# Fitting a nanobody to the acidic face of an acyl carrier protein

How does a binder grip a surface where negative charges crowd around an oily patch? That is the problem at this site on a Clostridium acyl carrier protein. Acidic side chains need water or polar partners, while the leucine, valine and methionine beside them favor being buried.

Target sequence: MNGGNNMNELEKKYREVLAERLEIDATEIDMKKSFPYDYDIDSLDTVGIMMQLEREFTITLDKENVEKIANVEDLYNLLVNTIDANSSQEA

Starting nanobody (VHH): EVQLVESGGGLVQPGGSLRLSCAASGRDFRIDATGWFRQAPGKGRELVASIRWSGGRTYYPDSVEGRFTISRDNAKRMVYLQMNSLRAEDTAVYYCAATAVDSSGHWSLYWGQGTQVTVSS

This is the structural model for those sequences.
Amino acid sequence: MNGGNNMNELEKKYREVLAERLEIDATEIDMKKSFPYDYDIDSLDTVGIMMQLEREFTITLDKENVEKIANVEDLYNLLVNTIDANSSQEA
Amino acid sequence: EVQLVESGGGLVQPGGSLRLSCAASGRDFRIDATGWFRQAPGKGRELVASIRWSGGRTYYPDSVEGRFTISRDNAKRMVYLQMNSLRAEDTAVYYCAATAVDSSGHWSLYWGQGTQVTVSS
Repeated sequence: MNGGNNMNELEKKYREVLAERLEIDATEIDMKKSFPYDYDIDSLDTVGIMMQLEREFTITLDKENVEKIANVEDLYNLLVNTIDANSSQEA
Repeated sequence: EVQLVESGGGLVQPGGSLRLSCAASGRDFRIDATGWFRQAPGKGRELVASIRWSGGRTYYPDSVEGRFTISRDNAKRMVYLQMNSLRAEDTAVYYCAATAVDSSGHWSLYWGQGTQVTVSS
């Protein structure tokens, strides 16, 4: 079960959205790196990324959570949790 | 807390230029970043330019880079968007936006009313 790391489709799409904003290859994005400190992305840029994710995944993200997003993985987890919650409602 | 008022929208021919302005007002806040979003008919709102309040670093998506220029005057609390070489695909409602921290340390996102930009021959 855990013999290798396969990036799922959700993470691939997430990385593609970020890659466009960061202007680097999606595979070079480090999930542990900080938006403001490592990638020099301000809070409004983060809101913009969130809105792009909303379009990509047809979801609504709570933009008041931007303050709680410290790194790339935090936004990914918010995305995953939101999609999971919406799947329960849409089915 | 923060009030944002846009101006400068209108009708322009393809290849034309337009300059949008946004006045930020209010008290007991510290602006973190300002920028412009747009929303075309039937589409979601997307960021088209941002400028960090500290340091002045800017960002543009590929769709407008080289054609749009954001600038600011911190003393006047003004943000501007110069739009050149306009195309029909730039037709949208343009919104000024800001993120700011109030005196309690609470972060908030603020929007203006929007100003219509129509690029049509």

Residues are numbered sequentially along each chain, without an antibody scheme. All structures are computed, and every verdict reflects a predicted interface rather than a measured affinity. Each candidate is made from, and compared with, the working design, meaning the best so far.

## The CDR1 and CDR3 margins

What happens with Thr34 to Met in CDR1 and Ser108 to Asp in CDR3? The candidate is a better predicted binder and becomes the working design. Before and after, position 34 only grazes target Leu44, and position 108 target Glu64. Elsewhere, binder Leu47 settles against target Asp45 and binder Ser50 gains a hydrogen bond to target Asp42. The benefit may be indirect, and neither substitution can be credited alone.

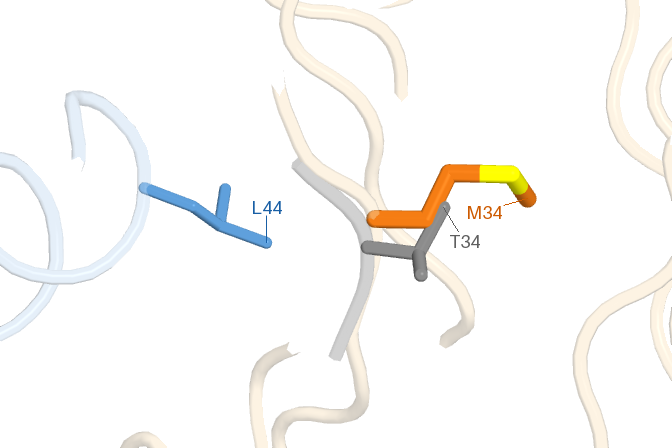
Thr34 to Met near target Leu44, with the old side chain gray, the new one orange and target residues blue. In every panel, a dashed line is a polar contact in that particular model; a bond that most other predictions lack is treated as absent in the text.

How does Trp107 to Glu in CDR3 fare? The modelled interface holds level, and the working design stays. Glutamate gives up the tryptophan's packing on target Ser43 and Glu67 but keeps the backbone hydrogen bond to Glu67. Binder His106 gains a hydrogen bond to that same residue, which may compensate. The large ring appears dispensable.

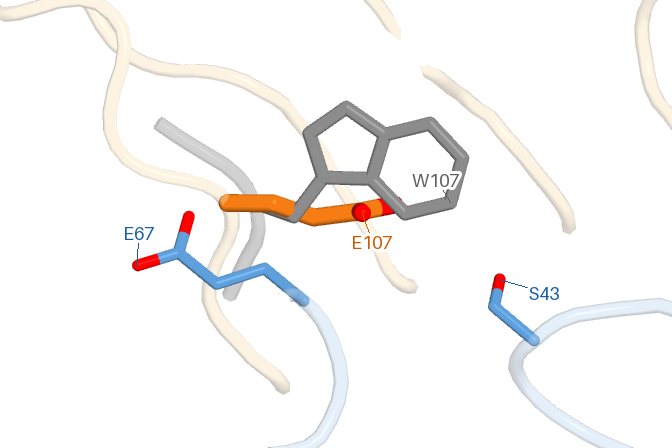
Trp107 to Glu beside target Ser43 and Glu67.

## Around the target's Asp42 and the adjoining helix

What about Ala33 to Leu in CDR1, Ser50 to Tyr in CDR2 and Trp107 to Arg together? The candidate is a far poorer predicted binder, with no reliable placement on the target. Ala33 normally rests against target Asp42 and Leu44, Ser50 hydrogen-bonds to Asp42 and Asp45, and Trp107 lies on Ser43 and Glu67. Enlarging both small residues may crowd the interface, but the cause is not isolated.

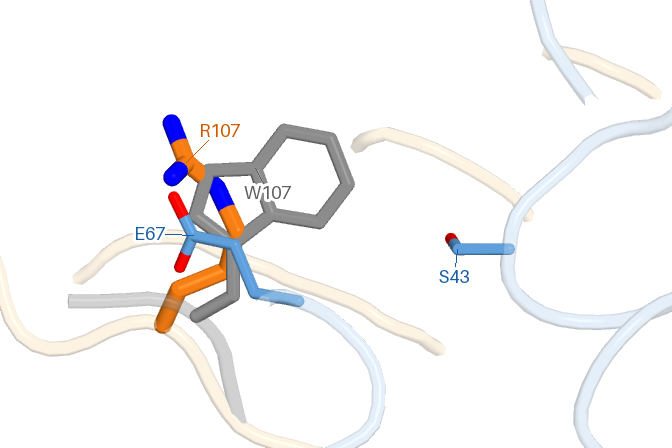
Trp107 to Arg, overlaid on the working design's pose, near target Ser43 and Glu67.

What does Thr99 to Asp in CDR3 do alone? It brings a large predicted loss and leaves the binding mode uncertain. Threonine hydrogen-bonds to target Ser43 and packs against Ser43 and Leu44. Aspartate probably suits this spot badly because it puts a charge against a leucine on an already acidic face.

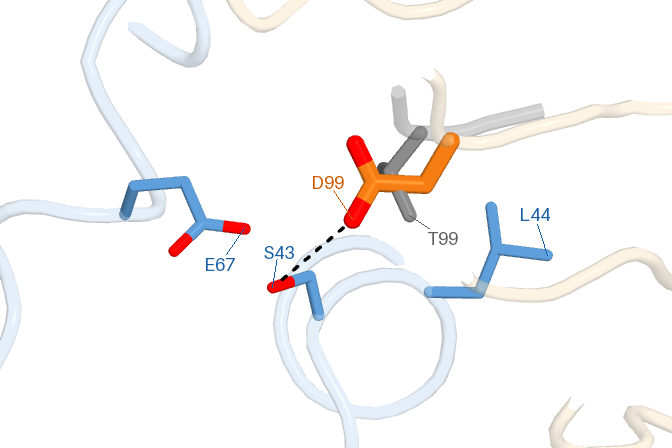
Thr99 to Asp among target Ser43, Leu44 and Glu67.

And Ser50 to Gln by itself? The modelled interface deteriorates sharply, and no dependable pose emerges. Serine's short hydroxyl side chain serves target Asp42 and Asp45. Glutamine can also donate hydrogen bonds, so its length is the likelier problem, which would fit the earlier tyrosine too.

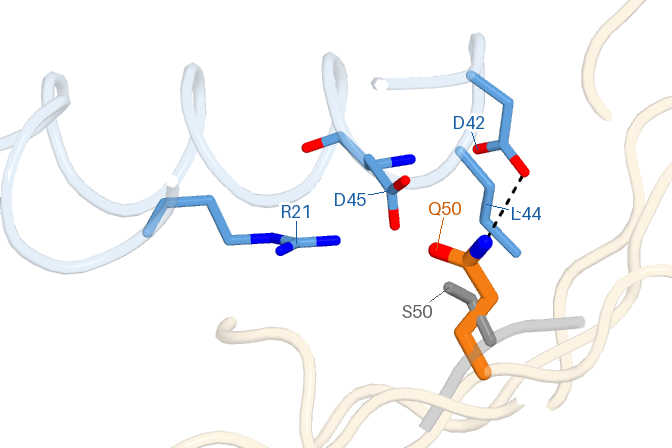
Ser50 to Gln near target Arg21, Asp42, Leu44 and Asp45.

How does CDR2 respond to Ile51 to Leu with Tyr59 to Pro? The candidate performs about the same in silico and is not kept. Either residue at 51 just brushes target Asp42. Proline loses the tyrosine's packing on target Arg21 and hardly reaches Asp45. New packing of binder Ser50 on target Leu44, and a backbone hydrogen bond between binder Arg57 and target Asp40, may offset that.

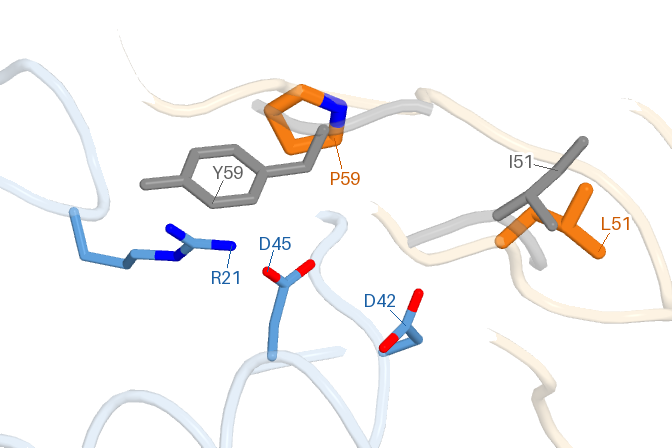
Tyr59 to Pro and Ile51 to Leu near target Arg21, Asp42 and Asp45.

What comes of Gly35 to Pro in CDR1, Tyr59 to His and Thr99 to Ser? The predicted loss is large, and the complex cannot be modelled with confidence. Gly35 scarcely meets target Leu44, while Tyr59 rests on Arg21 and Asp45. Serine keeps a hydroxyl at 99 but lacks the methyl that may help threonine pack, and proline could strain the backbone at 35. These effects cannot be separated.

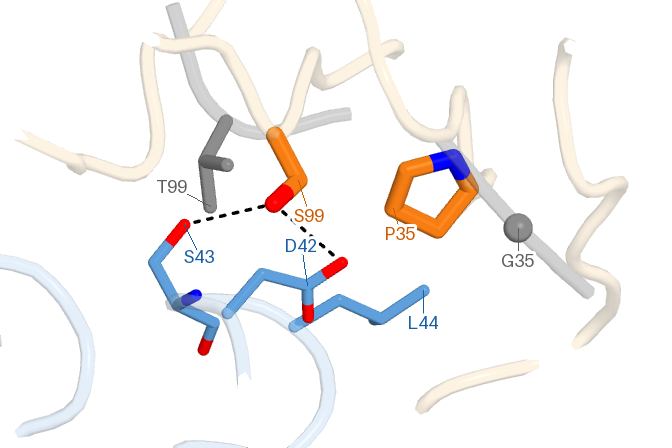
Thr99 to Ser and Gly35 to Pro near target Asp42, Ser43 and Leu44.

How does Asp32 to Tyr in CDR1 fare? It underperforms badly in silico, yielding no trustworthy pose. Aspartate hydrogen-bonds to target Ser43. In this version of the binder, the ring apparently cannot make up for that anchor.

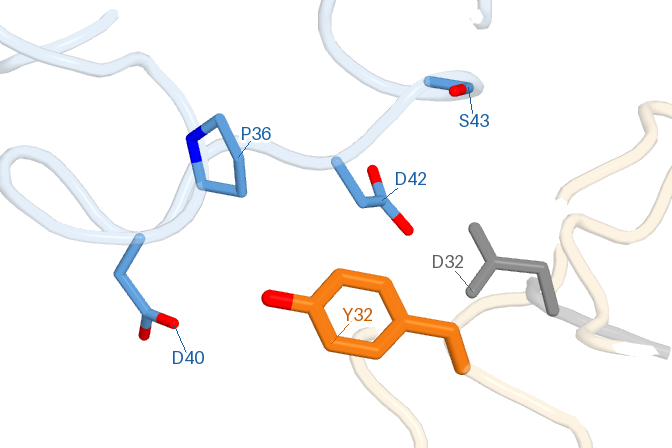
Asp32 to Tyr near target Pro36, Asp40, Asp42 and Ser43.

What if Ala33 to Leu accompanies Gly105 to Arg in CDR3? The result is a much poorer predicted binder without a settled pose. Gly105 has no lasting target contact, though it could shape its loop. Suspicion falls on leucine, which offers no polar group to target Asp42, but it is never tested alone.

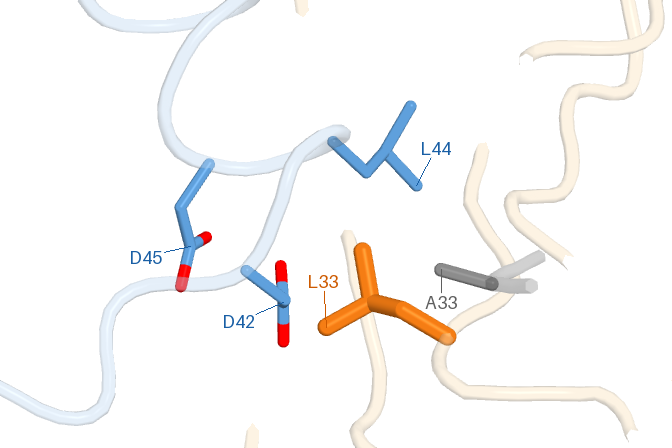
Ala33 to Leu beside target Asp42, Leu44 and Asp45.

What follows from Arg57 to Gly in CDR2 with Thr99 to Asp? The modelled interface deteriorates severely, with no convincing arrangement of the partners. Glycine removes the arginine that packs against target Asp40 and forms a salt bridge with it. Since Asp99 is very damaging alone, this says little about the arginine's worth.

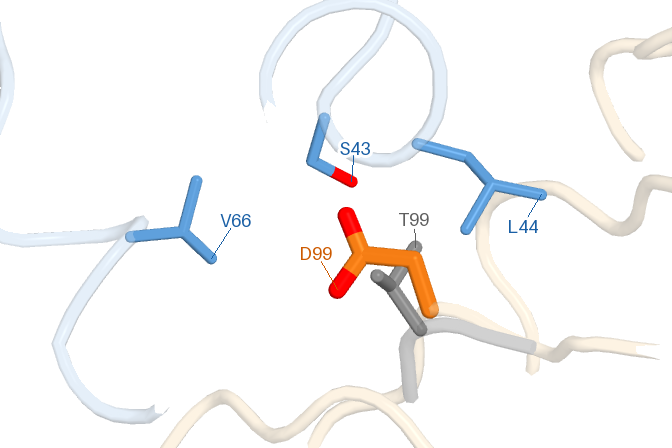
Thr99 to Asp, superimposed on the working design's pose, near target Ser43, Leu44 and Val66.

## CDR1 and its CDR3 neighbors

What is the effect of Asp32 to Ser with Met34 to Tyr? This candidate underperforms in silico. Serine loses the hydrogen bond to target Ser43 and only skims Asp42, while position 34 stays marginal to Leu44. Binder Ala33 and Ser50 also lose their contacts with target Asp42. Binder Arg52 gains a salt bridge there and a hydrogen bond to the backbone of target Asp40, apparently too little in exchange.

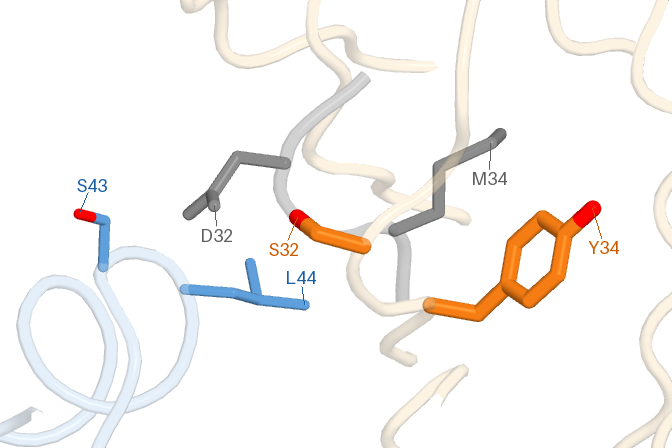
Asp32 to Ser and Met34 to Tyr near target Ser43 and Leu44.

What does Ala33 to Gln do? The modelled interface improves, and this becomes the working design. Glutamine keeps the packing on target Asp42 and Leu44, and adds hydrogen bonds to the backbone of Ser43, Leu44 and Asp45 and to the Asp45 side chain. Its amide both donates and accepts, which plausibly suits the exposed start of this helix as leucine cannot. Binder Arg52 also forms a salt bridge with target Asp42, while binder Ser50 lets go of it.

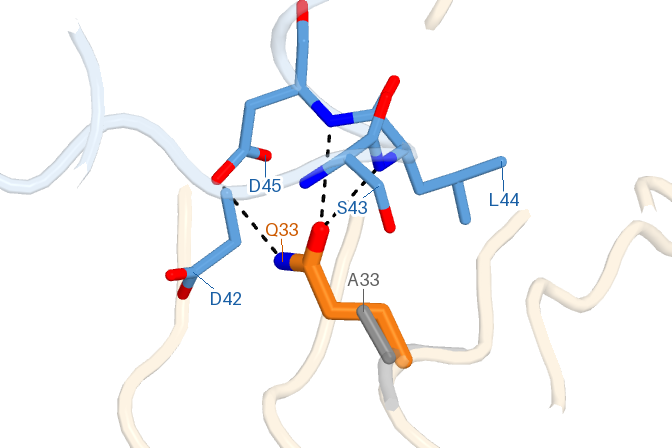
Ala33 to Gln against target Asp42, Ser43, Leu44 and Asp45.

How about Gln33 to His with Trp107 to Tyr? A large predicted loss follows. Histidine still packs and hydrogen-bonds to target Ser43, but glutamine's backbone bonds and its bond to Asp45 disappear. Tyrosine bonds to target Ser43 and rests on Val66 and Glu67, losing the backbone bond to Glu67. The salt bridge from binder Arg52 to target Asp40 goes too. Given the earlier tolerance at 107, histidine is the likelier cause.

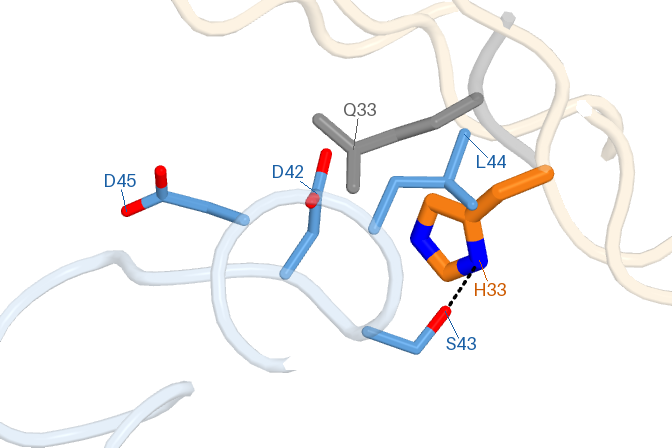
Gln33 to His beside target Asp42, Ser43, Leu44 and Asp45.

What happens when Asp32 to Tyr joins Val101 to Tyr and Trp107 to Arg, both in CDR3? The candidate outperforms the working design in silico and replaces it. Tyr32 leaves target Ser43 to pack against Asp42 and hydrogen-bond to it. Arg107 trades the tryptophan's Ser43 packing and backbone bond for a salt bridge with target Glu67. Position 101 has no steady contact either way.

Removing a negative charge and adding a positive one should suit this acidic face, though no single substitution can claim the gain. Tyr32 may be acceptable now because Gln33 holds target Ser43.

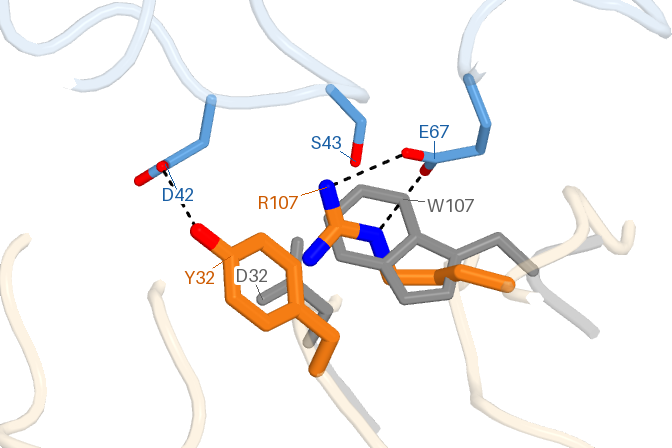
Trp107 to Arg and Asp32 to Tyr near target Asp42, Ser43 and Glu67.

## CDR3 along the helical face

How do Tyr59 to Gln, Thr99 to Val and Asp108 to Glu fare together? They make a far poorer predicted binder. Gln59 exchanges packing on target Arg21 for packing on Asp45 and a hydrogen bond to the Asp40 backbone, and position 108 stays peripheral. Valine preserves threonine's packing on target Ser43 and Leu44 but cannot hydrogen-bond to Ser43. That missing hydroxyl is a plausible, unproven explanation.

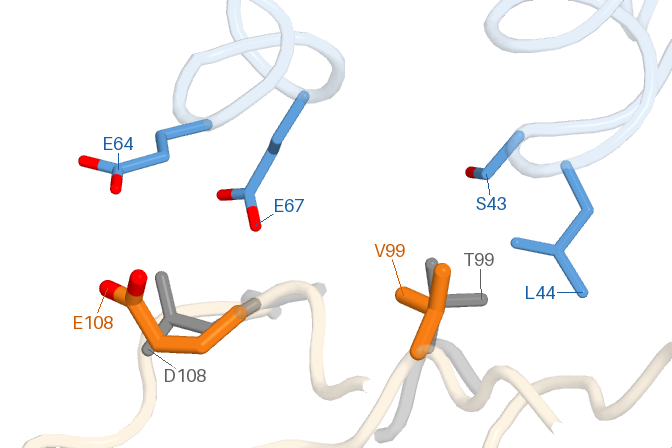
Thr99 to Val and Asp108 to Glu near target Ser43, Leu44, Glu64 and Glu67.

What about Ala98 to Ile, Thr99 to His and Leu109 to Glu, all in CDR3? The modelled interface deteriorates greatly, leaving no credible pose. Ala98 only fringes target Leu44, but histidine replaces the compact threonine at Ser43, and glutamate puts a charge where leucine packs on target Val66. Any of these could contribute.

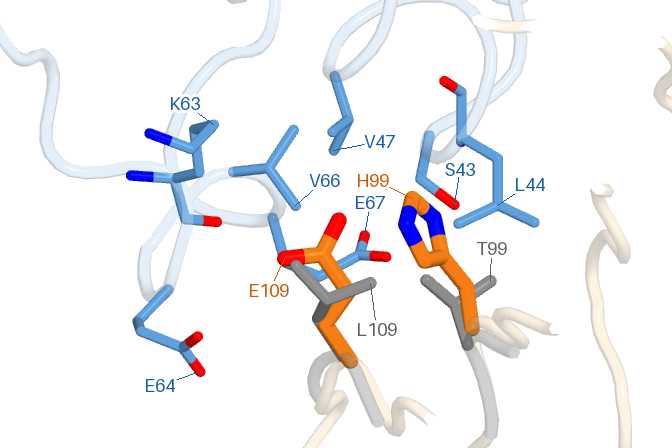
Thr99 to His and Leu109 to Glu, laid over the working design's pose, near target Ser43, Leu44, Val66 and Glu67.

## What this target asks of a binder

The best design overall carries Tyr32, Gln33, Met34, Tyr101, Arg107 and Asp108. It is a far better predicted binder than the starting nanobody, with a confidently modelled interface.

Final sequence: EVQLVESGGGLVQPGGSLRLSCAASGRDFRIYQMGWFRQAPGKGRELVASIRWSGGRTYYPDSVEGRFTISRDNAKRMVYLQMNSLRAEDTAVYYCAATAYDSSGHRDLYWGQGTQVTVSS

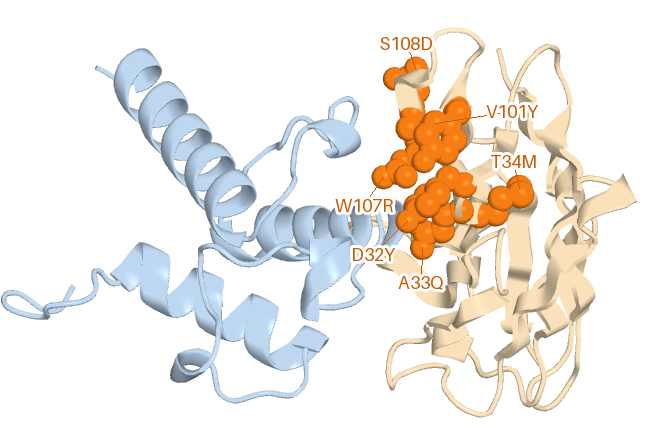
The final complex, with the target pale blue, the binder pale orange and side chains that differ from the start as orange spheres.

The predictions favor closely fitted polar side chains around target residues 42 to 45. On the binder, that means an amide at 33 to engage the backbone, a small hydroxyl at 50 for target Asp45, and threonine at 99 to both bond and pack. Every candidate replacing Ser50 or Thr99 is predicted to be far poorer.

Around this core, the favored model has binder Arg52, Arg57 and Arg107 pairing with target Asp40, Asp42 and Glu67. Binder Phe37, Ala97, Leu109 and Trp111 cover the hydrophobic surface of target Leu44, Val47, Met51 and Val66, although their individual roles are not tested. Positions 59 and 107 appear to allow some variety.

The predictions argue against a longer side chain at 50, an acid at 99 and, less directly, leucine or histidine at 33. Tyrosine at 32 is favored only in company, here with Gln33, Tyr101 and Arg107, so a substitution is best judged alongside its neighbors.